Mutations in an antibody Fv against phosphocarrier protein HPr

The target is phosphocarrier protein HPr, whose residues carry no prefix: MYVRQTLLKNASGLHARPASELVARAKGFSSQVLIRNADKPDTQPVNAKSIVRLLSVGLSAGTTVEISADGPDEQEAVTQLITLIDSGFGEE

The starting Fv has heavy (H:) and light (L:) chains, each numbered sequentially: VH: QVQLVQSGAEVKKPGASVKVSCKGSGYTFTKYDIHWVRQAPGQRLEWIGEIFPEGGVPKYNQKFKGRVTLTVDISASTAYMELSSLRSEDTAVYYCARDIIMIGFDIWGQGTLVTVSS VL: DVVMTQSPLSLPVTPGEPASISCRSSQSLLEYEGFSLLNWYLQKPGQSPQLLIYGASNRASGVPDRFSGSGSGTDFTLKISRVEAEDVGVYYCMQNFDERLTFGQGTKVEIK

Predicted starting complex, target first:
Amino acid sequence: MYVRQTLLKNASGLHARPASELVARAKGFSSQVLIRNADKPDTQPVNAKSIVRLLSVGLSAGTTVEISADGPDEQEAVTQLITLIDSGFGEE
Amino acid sequence: QVQLVQSGAEVKKPGASVKVSCKGSGYTFTKYDIHWVRQAPGQRLEWIGEIFPEGGVPKYNQKFKGRVTLTVDISASTAYMELSSLRSEDTAVYYCARDIIMIGFDIWGQGTLVTVSS
Amino acid sequence: DVVMTQSPLSLPVTPGEPASISCRSSQSLLEYEGFSLLNWYLQKPGQSPQLLIYGASNRASGVPDRFSGSGSGTDFTLKISRVEAEDVGVYYCMQNFDERLTFGQGTKVEIK
């Protein structure tokens, strides 16, 4: 299992379009990929490959998100997803 | 120009298997989910499952789990649905469809009639 | 499973008159800033289904503006302001909120 956190800096956070981009990228990895709101420590992480589950978390701008992955490409999955989030989804 | 073209009609006996192909063209095949949906005569549409070509991990409707296998051949831009242990109630038209996240099934194949009869 | 229930199941219409089709889900669908994961499809006779409405209220590309969708939570409506002969076929609602996608029974619209 590989785990990293980052701050959602883009203006809309993980709204429909950024969320769709994250889900599409996550689906390209064979590892299980999970996401949660790290600012809510008692919440369970959700499947980052599910748009429905991802949108239900409510990840607004200024939220610390946690990405975790477990599987053969776990380190690449987390690294690429964190890089995508840090890029701001083209909303800078 | 964007289209999904399916293999032709099949007639099968109970207990046999069928494999339906769905070839995508006019778009980047690896960027979109392929879903499979069937329609028995006079019945509603029924979702079978989905596969994302890149990564290749399918998701199945539990009703079909254990009997359905979804695969892709990326080099041929083709998705496949194999249904085993066929029963007469599996007689249906089988569709593939491209899914756009947050939008839905914007492009459908022409359908493949599978008839299961003794 | 989320059960989708349509009414009416059969809708004979006169061309030029309005039509309304109801779809109810067995549980509330996800609403993300006014966007519900509820789609409408039309299957014309002898054809594959085609997307009409996504997100409860958004027309798909190329869909005439006489088609409109509305609703939220559990109750959704498809309206045709003036039915044309080319609108005959079976209309299906579909939810993709739950990880197992489900369709309504269909509403057959036909010229009376």

Every structure and every verdict on binding here comes from computation rather than measurement.

1. L:Tyr32 lies against the target's His15 and Leu55. Is it true, as a colleague thinks, that mutating L:Tyr32 to Asn lowers predicted affinity? Yes, it does, and the starting design remains the template, the best design so far. The variant cannot be placed reliably on the target, so its contacts are unknown. A short polar side chain probably cannot replace the ring's broad surface.

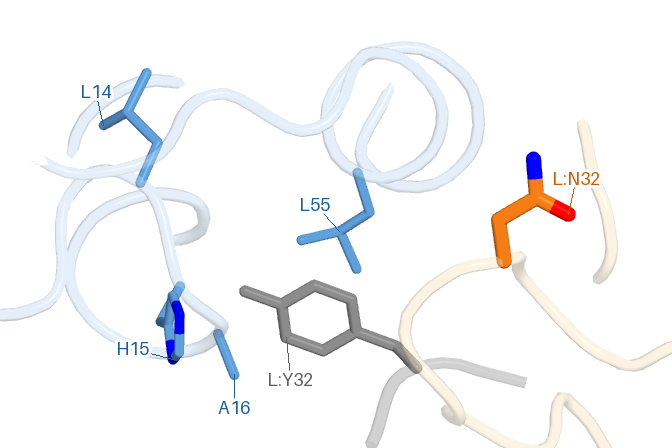
L:Tyr32 to Asn, overlaid on the earlier pose, with the old side chain gray, the new one orange, and target Leu14, His15, Ala16 and Leu55 blue. Each close-up shows one of several predicted models, with close polar atoms joined by dashes; the text goes by what most predictions agree on, which may be fewer bonds.

2. H:Asp33 forms a salt bridge with Lys27. What would you expect H:Asp33 to Leu to do to binding, if anything? It is predicted to weaken it, and the template stands. No dependable pose emerges, but leucine has no charge to offer lysine, so losing the salt bridge is the likely cost.

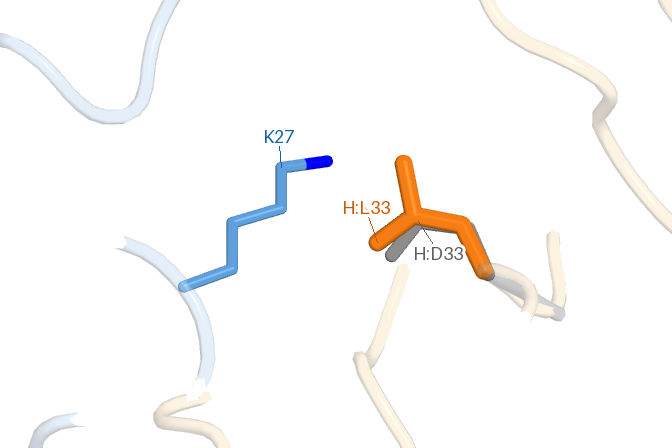
H:Asp33 to Leu, overlaid on the earlier pose beside target Lys27.

3. L:Leu30 rests on Val52. Is L:Leu30 to Phe an upgrade or a downgrade? A predicted upgrade, and the variant becomes the template. The ring keeps Val52 and also reaches Leu55 and Ser56, while H:Ile101 picks up Ala24. A larger, flatter side chain seems to cover more of this mostly nonpolar helix face.

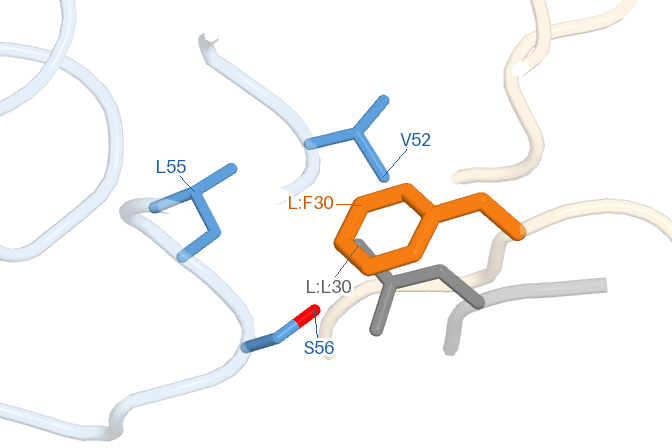
L:Leu30 to Phe, with target Val52, Leu55 and Ser56.

4. In this template, L:Tyr32 hydrogen-bonds to His15 and sits against His15, Ala16 and Leu55. Suppose you introduce L:Tyr32 to Phe: what happens to binding? Computed binding stays about level, and tyrosine is retained. Phenylalanine keeps only the Leu55 contact. Since the hydrogen bond goes at little apparent cost, the ring probably matters more than its hydroxyl.

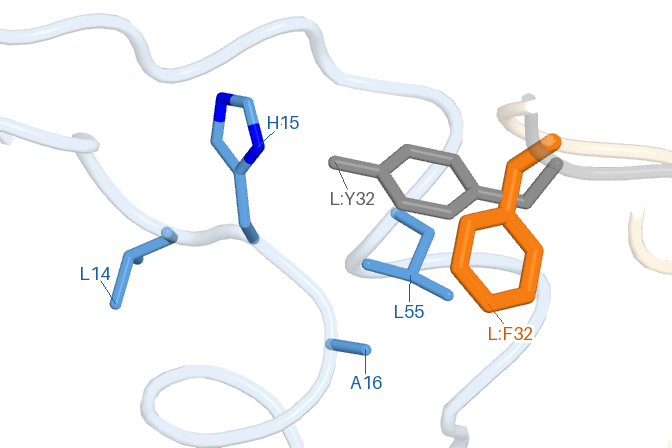
L:Tyr32 to Phe, with target Leu14, His15, Ala16 and Leu55.

5. L:Phe97, which meets Val52 in the starting design, has no consistent target contact in the present template. Does L:Phe97 to Gln push affinity up or down? Up, by prediction, and the mutation is carried forward. Glutamine only grazes Val52, so the contacts do not explain the gain. Possibly a bulky ring is awkward at this edge of the interface.

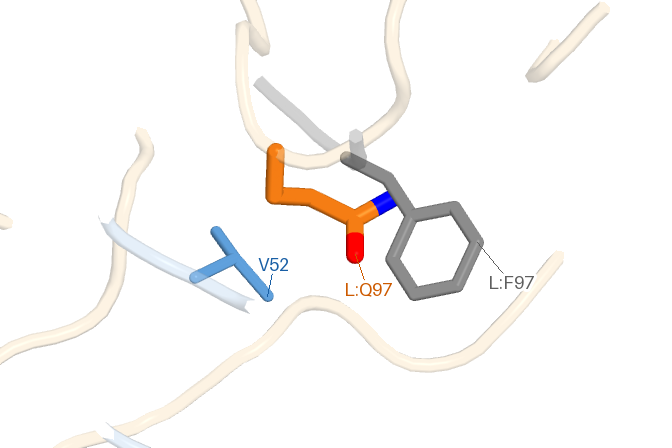
L:Phe97 to Gln, with target Val52.

6. L:Leu37 just brushes Val52. A colleague expects L:Leu37 to Phe to bind more poorly than the template; do you agree? The prediction is for stronger binding, and the mutation joins the template. The ring settles against Ile51 and Val52. Nearby, L:Phe30 regains a lapsed contact with Ser56, and L:Glu33 leans on His15. The larger side chain likely fills space beside the hydrophobic patch that leucine hardly reaches.

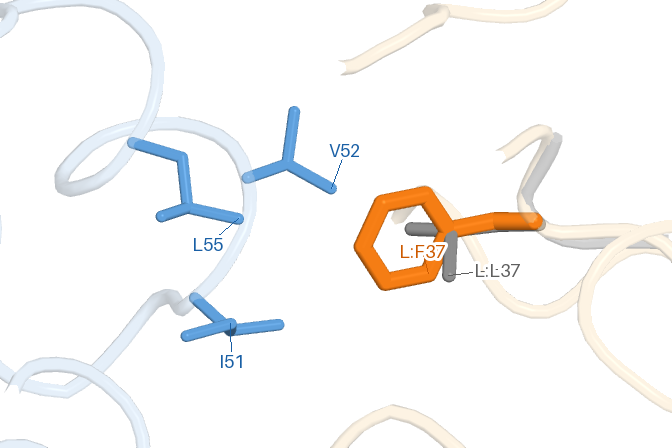
L:Leu37 to Phe, with target Ile51, Val52 and Leu55.

7. H:Gly55 makes a backbone-to-backbone hydrogen bond with Ser30. What effect, if any, would you expect from H:Gly55 to Ser? Modelled binding strengthens, and this variant takes over as the template. Serine hydrogen-bonds to the backbone of Lys27 instead and nestles against Gly28 and Phe29. H:Glu54 also gains Gly28, while H:Val57 leaves Ser30. A small polar side chain plausibly suits the end of this target helix, where backbone groups are available as partners.

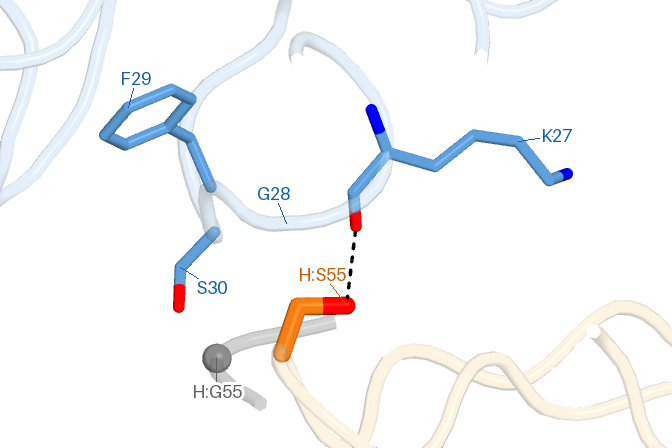
H:Gly55 to Ser, with target Lys27, Gly28, Phe29 and Ser30.

8. H:Ser55 now bonds to the Lys27 backbone and touches Gly28 and Phe29. For binding, is H:Ser55 to Val an upgrade or a downgrade? A computed downgrade, so serine stays. Valine still meets Gly28 and Phe29 but lacks the hydrogen bond. H:Glu50 loses its salt bridge to Lys27 and H:Phe52 loses Gly28, although L:Tyr32 gains Ala16. A branched group with no hydroxyl may unsettle the arrangement around Lys27.

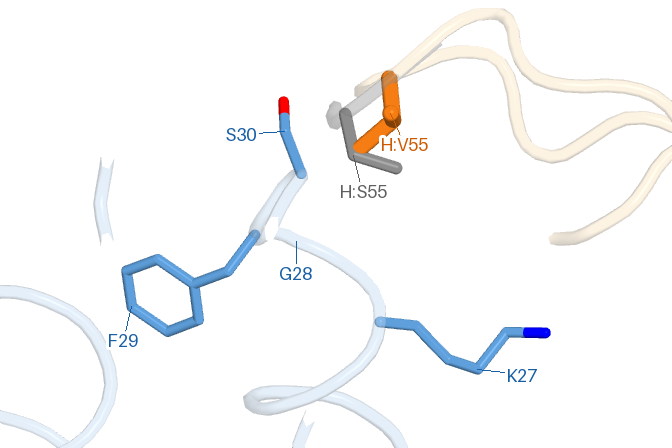
H:Ser55 to Val, with target Lys27, Gly28, Phe29 and Ser30.

9. L:Phe30 covers Val52, Leu55 and Ser56. If you introduce L:Phe30 to Tyr, what happens to binding? It is predicted to stay put, and the template keeps phenylalanine. Tyrosine covers the same residues and adds a hydrogen bond to the Ser56 backbone, while L:Tyr32 gains Ala16. The ring probably does the work in both, and the new bond may only repay the cost of taking the hydroxyl out of water.

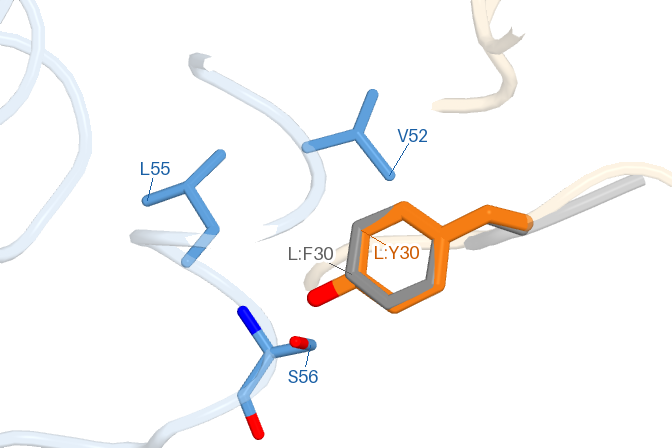
L:Phe30 to Tyr, with target Val52, Leu55 and Ser56.

10. H:Glu54 lies against Gly28. In your opinion, does H:Glu54 to Leu move affinity up or down? Neither direction, the prediction suggests, and the template is unchanged. Leucine also lies against Gly28, and H:Val57 returns to Ser30. Glutamate has no salt bridge to the target here, which may be why its charge is dispensable.

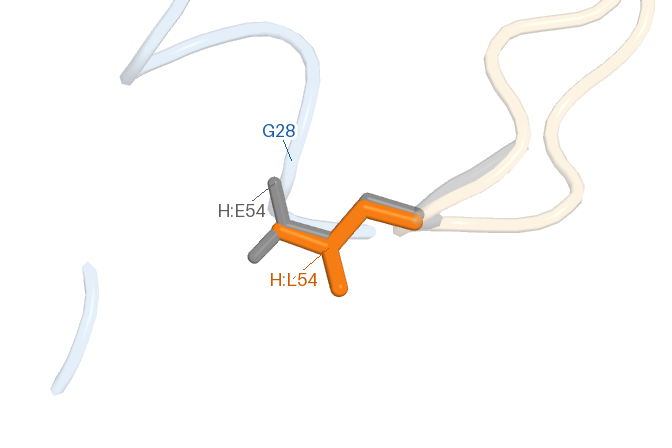
H:Glu54 to Leu, with target Gly28.

11. L:Gln97 makes only glancing contact with Val52. Is it true, as a colleague suspects, that L:Gln97 to Glu weakens binding? No, predicted binding is comparable, and glutamine remains. Glutamate sits more fully against Val52, while H:Val57 gains Ser30 and L:Tyr32 gains Ala16. These additions bring no evident benefit, and the position seems peripheral enough to tolerate a charge.

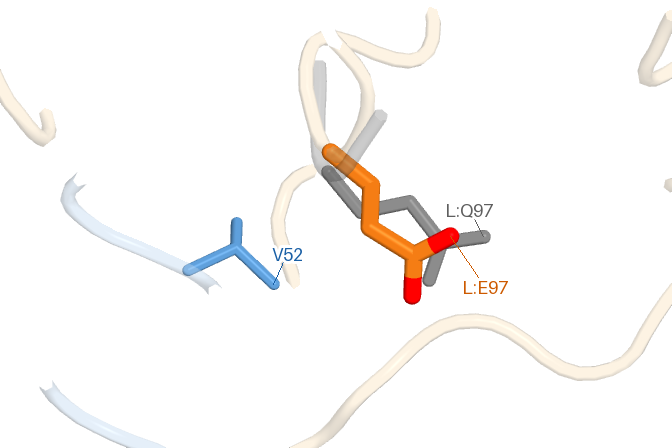
L:Gln97 to Glu, with target Val52.

12. H:Phe52 lies over Lys27 and Gly28. What would you expect H:Phe52 to Val to do to the strength of binding? The prediction is that it weakens it, so the mutation is dropped. Valine reaches Lys27 but not Gly28. The ring probably provides a broad cover for the lysine's hydrocarbon stem and the neighbouring glycine, a span too wide for valine.

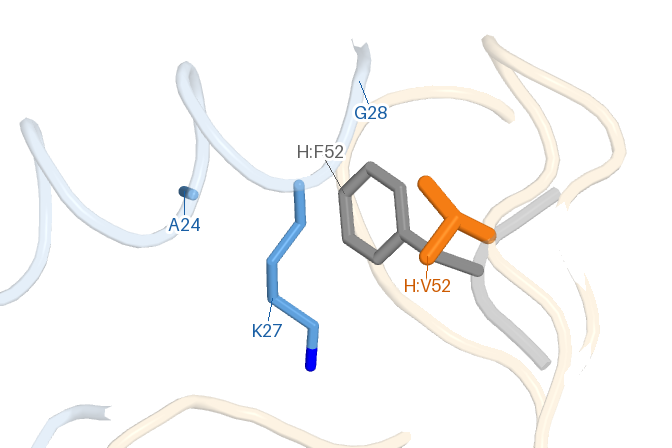
H:Phe52 to Val, with target Ala24, Lys27 and Gly28.

13. H:Glu54 has Gly28 as its target neighbour. Would you call H:Glu54 to Tyr an upgrade or a downgrade? It is a predicted downgrade, and the template holds. Tyrosine keeps the Gly28 contact, but H:Ser55 loses Phe29. Because leucine is tolerated here, the missing charge is an unlikely cause. More plausibly, the bulky ring disturbs the fit of the adjacent serine.

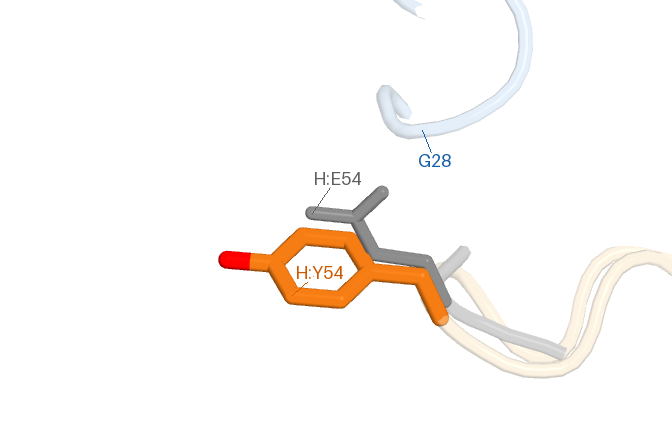
H:Glu54 to Tyr, with target Gly28.

14. H:Ile101 sits among Ser20, Val23, Ala24 and Ile51. Suppose you introduce H:Ile101 to Ser: what becomes of binding? Computed binding falls sharply, and isoleucine is kept. Serine merely skims Ser20, Glu21 and Ala24, no longer meeting Val23 or Ile51. Isoleucine appears to plug a hydrophobic hollow between two target helices, which serine is too small and polar to fill.

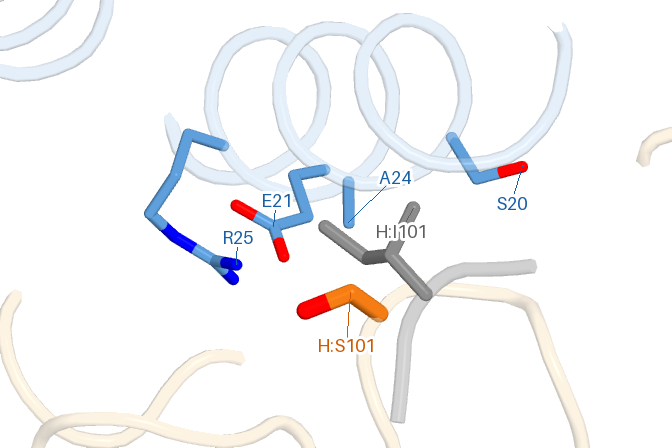
H:Ile101 to Ser, with the old binder overlaid on the new pose beside target Ser20, Glu21, Ala24 and Arg25.

15. L:Tyr32 rests against His15 and Leu55. Does L:Tyr32 to Arg send affinity up or down? Down, as modelled, so tyrosine stays. Arginine trades that packing for a hydrogen bond to the Leu55 backbone, and L:Gln97 closes in on Val52. Taken with the asparagine and phenylalanine variants, this suggests that the site prefers an aromatic face to a polar contact.

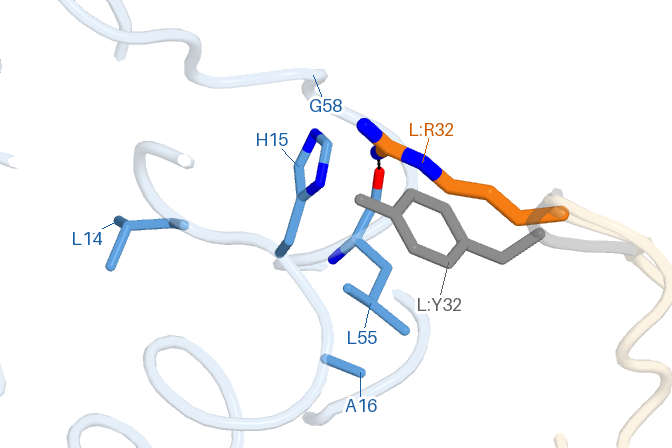
L:Tyr32 to Arg, with target Leu14, His15, Ala16, Leu55 and Gly58.

16. L:Gln97 lightly brushes Val52. A colleague thinks L:Gln97 to Val binds more poorly than the template; is that so? No, computed binding is about the same, and glutamine is retained. Valine brushes Val52 just as lightly, while L:Phe37 loses Ile51. Glutamine, glutamate and valine fare alike, so this position probably contributes little directly.

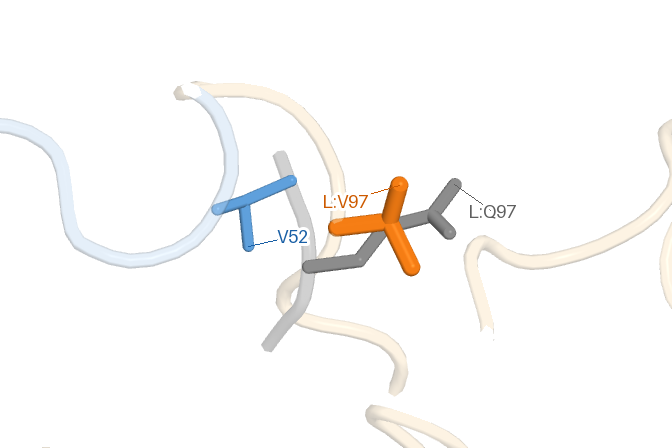
L:Gln97 to Val, with target Val52.

The best design overall is the template from step 7, which combines L:Leu30 to Phe, L:Phe97 to Gln, L:Leu37 to Phe and H:Gly55 to Ser. It is predicted to bind far better than the start, and its interface is modelled with confidence.

Its sequence is: VH: QVQLVQSGAEVKKPGASVKVSCKGSGYTFTKYDIHWVRQAPGQRLEWIGEIFPESGVPKYNQKFKGRVTLTVDISASTAYMELSSLRSEDTAVYYCARDIIMIGFDIWGQGTLVTVSS VL: DVVMTQSPLSLPVTPGEPASISCRSSQSLFEYEGFSFLNWYLQKPGQSPQLLIYGASNRASGVPDRFSGSGSGTDFTLKISRVEAEDVGVYYCMQNQDERLTFGQGTKVEIK

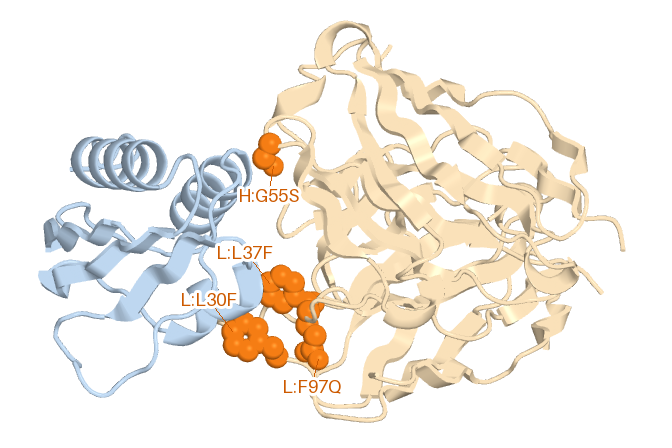
The whole final complex, with HPr pale blue, the Fv pale orange, and the side chains that differ from the start as orange spheres.

Against HPr, the predictions favor a binder that covers the nonpolar helix surfaces with large hydrophobic side chains. H:Ile101 fits among Ser20, Val23, Ala24 and Ile51, and H:Met102, which no step varies, meets Ala16, Ile51 and Leu55. The light chain does best with aromatic rings: Phe or Tyr at L:30 over Val52, Leu55 and Ser56, Tyr or Phe at L:32 beside Leu55, and Phe at L:37 against Ile51, Val52 and Leu55.

Around Lys27, the favored arrangement pairs the lysine with the acidic H:Asp33 and H:Glu50, covers it with the ring of H:Phe52, and offers its backbone a hydrogen bond from the small H:Ser55. The margins are more forgiving, with Glu or Leu acceptable at H:54 and Gln, Glu or Val at L:97.

The predictions argue most strongly against a small polar residue at H:101. They also discourage replacing the acid at H:33 with Leu, giving up the rings at L:32 or H:52, and putting Val at H:55. Rings do not help everywhere, since Tyr at H:54 and Phe at L:97 both fare worse than the smaller side chains tried there.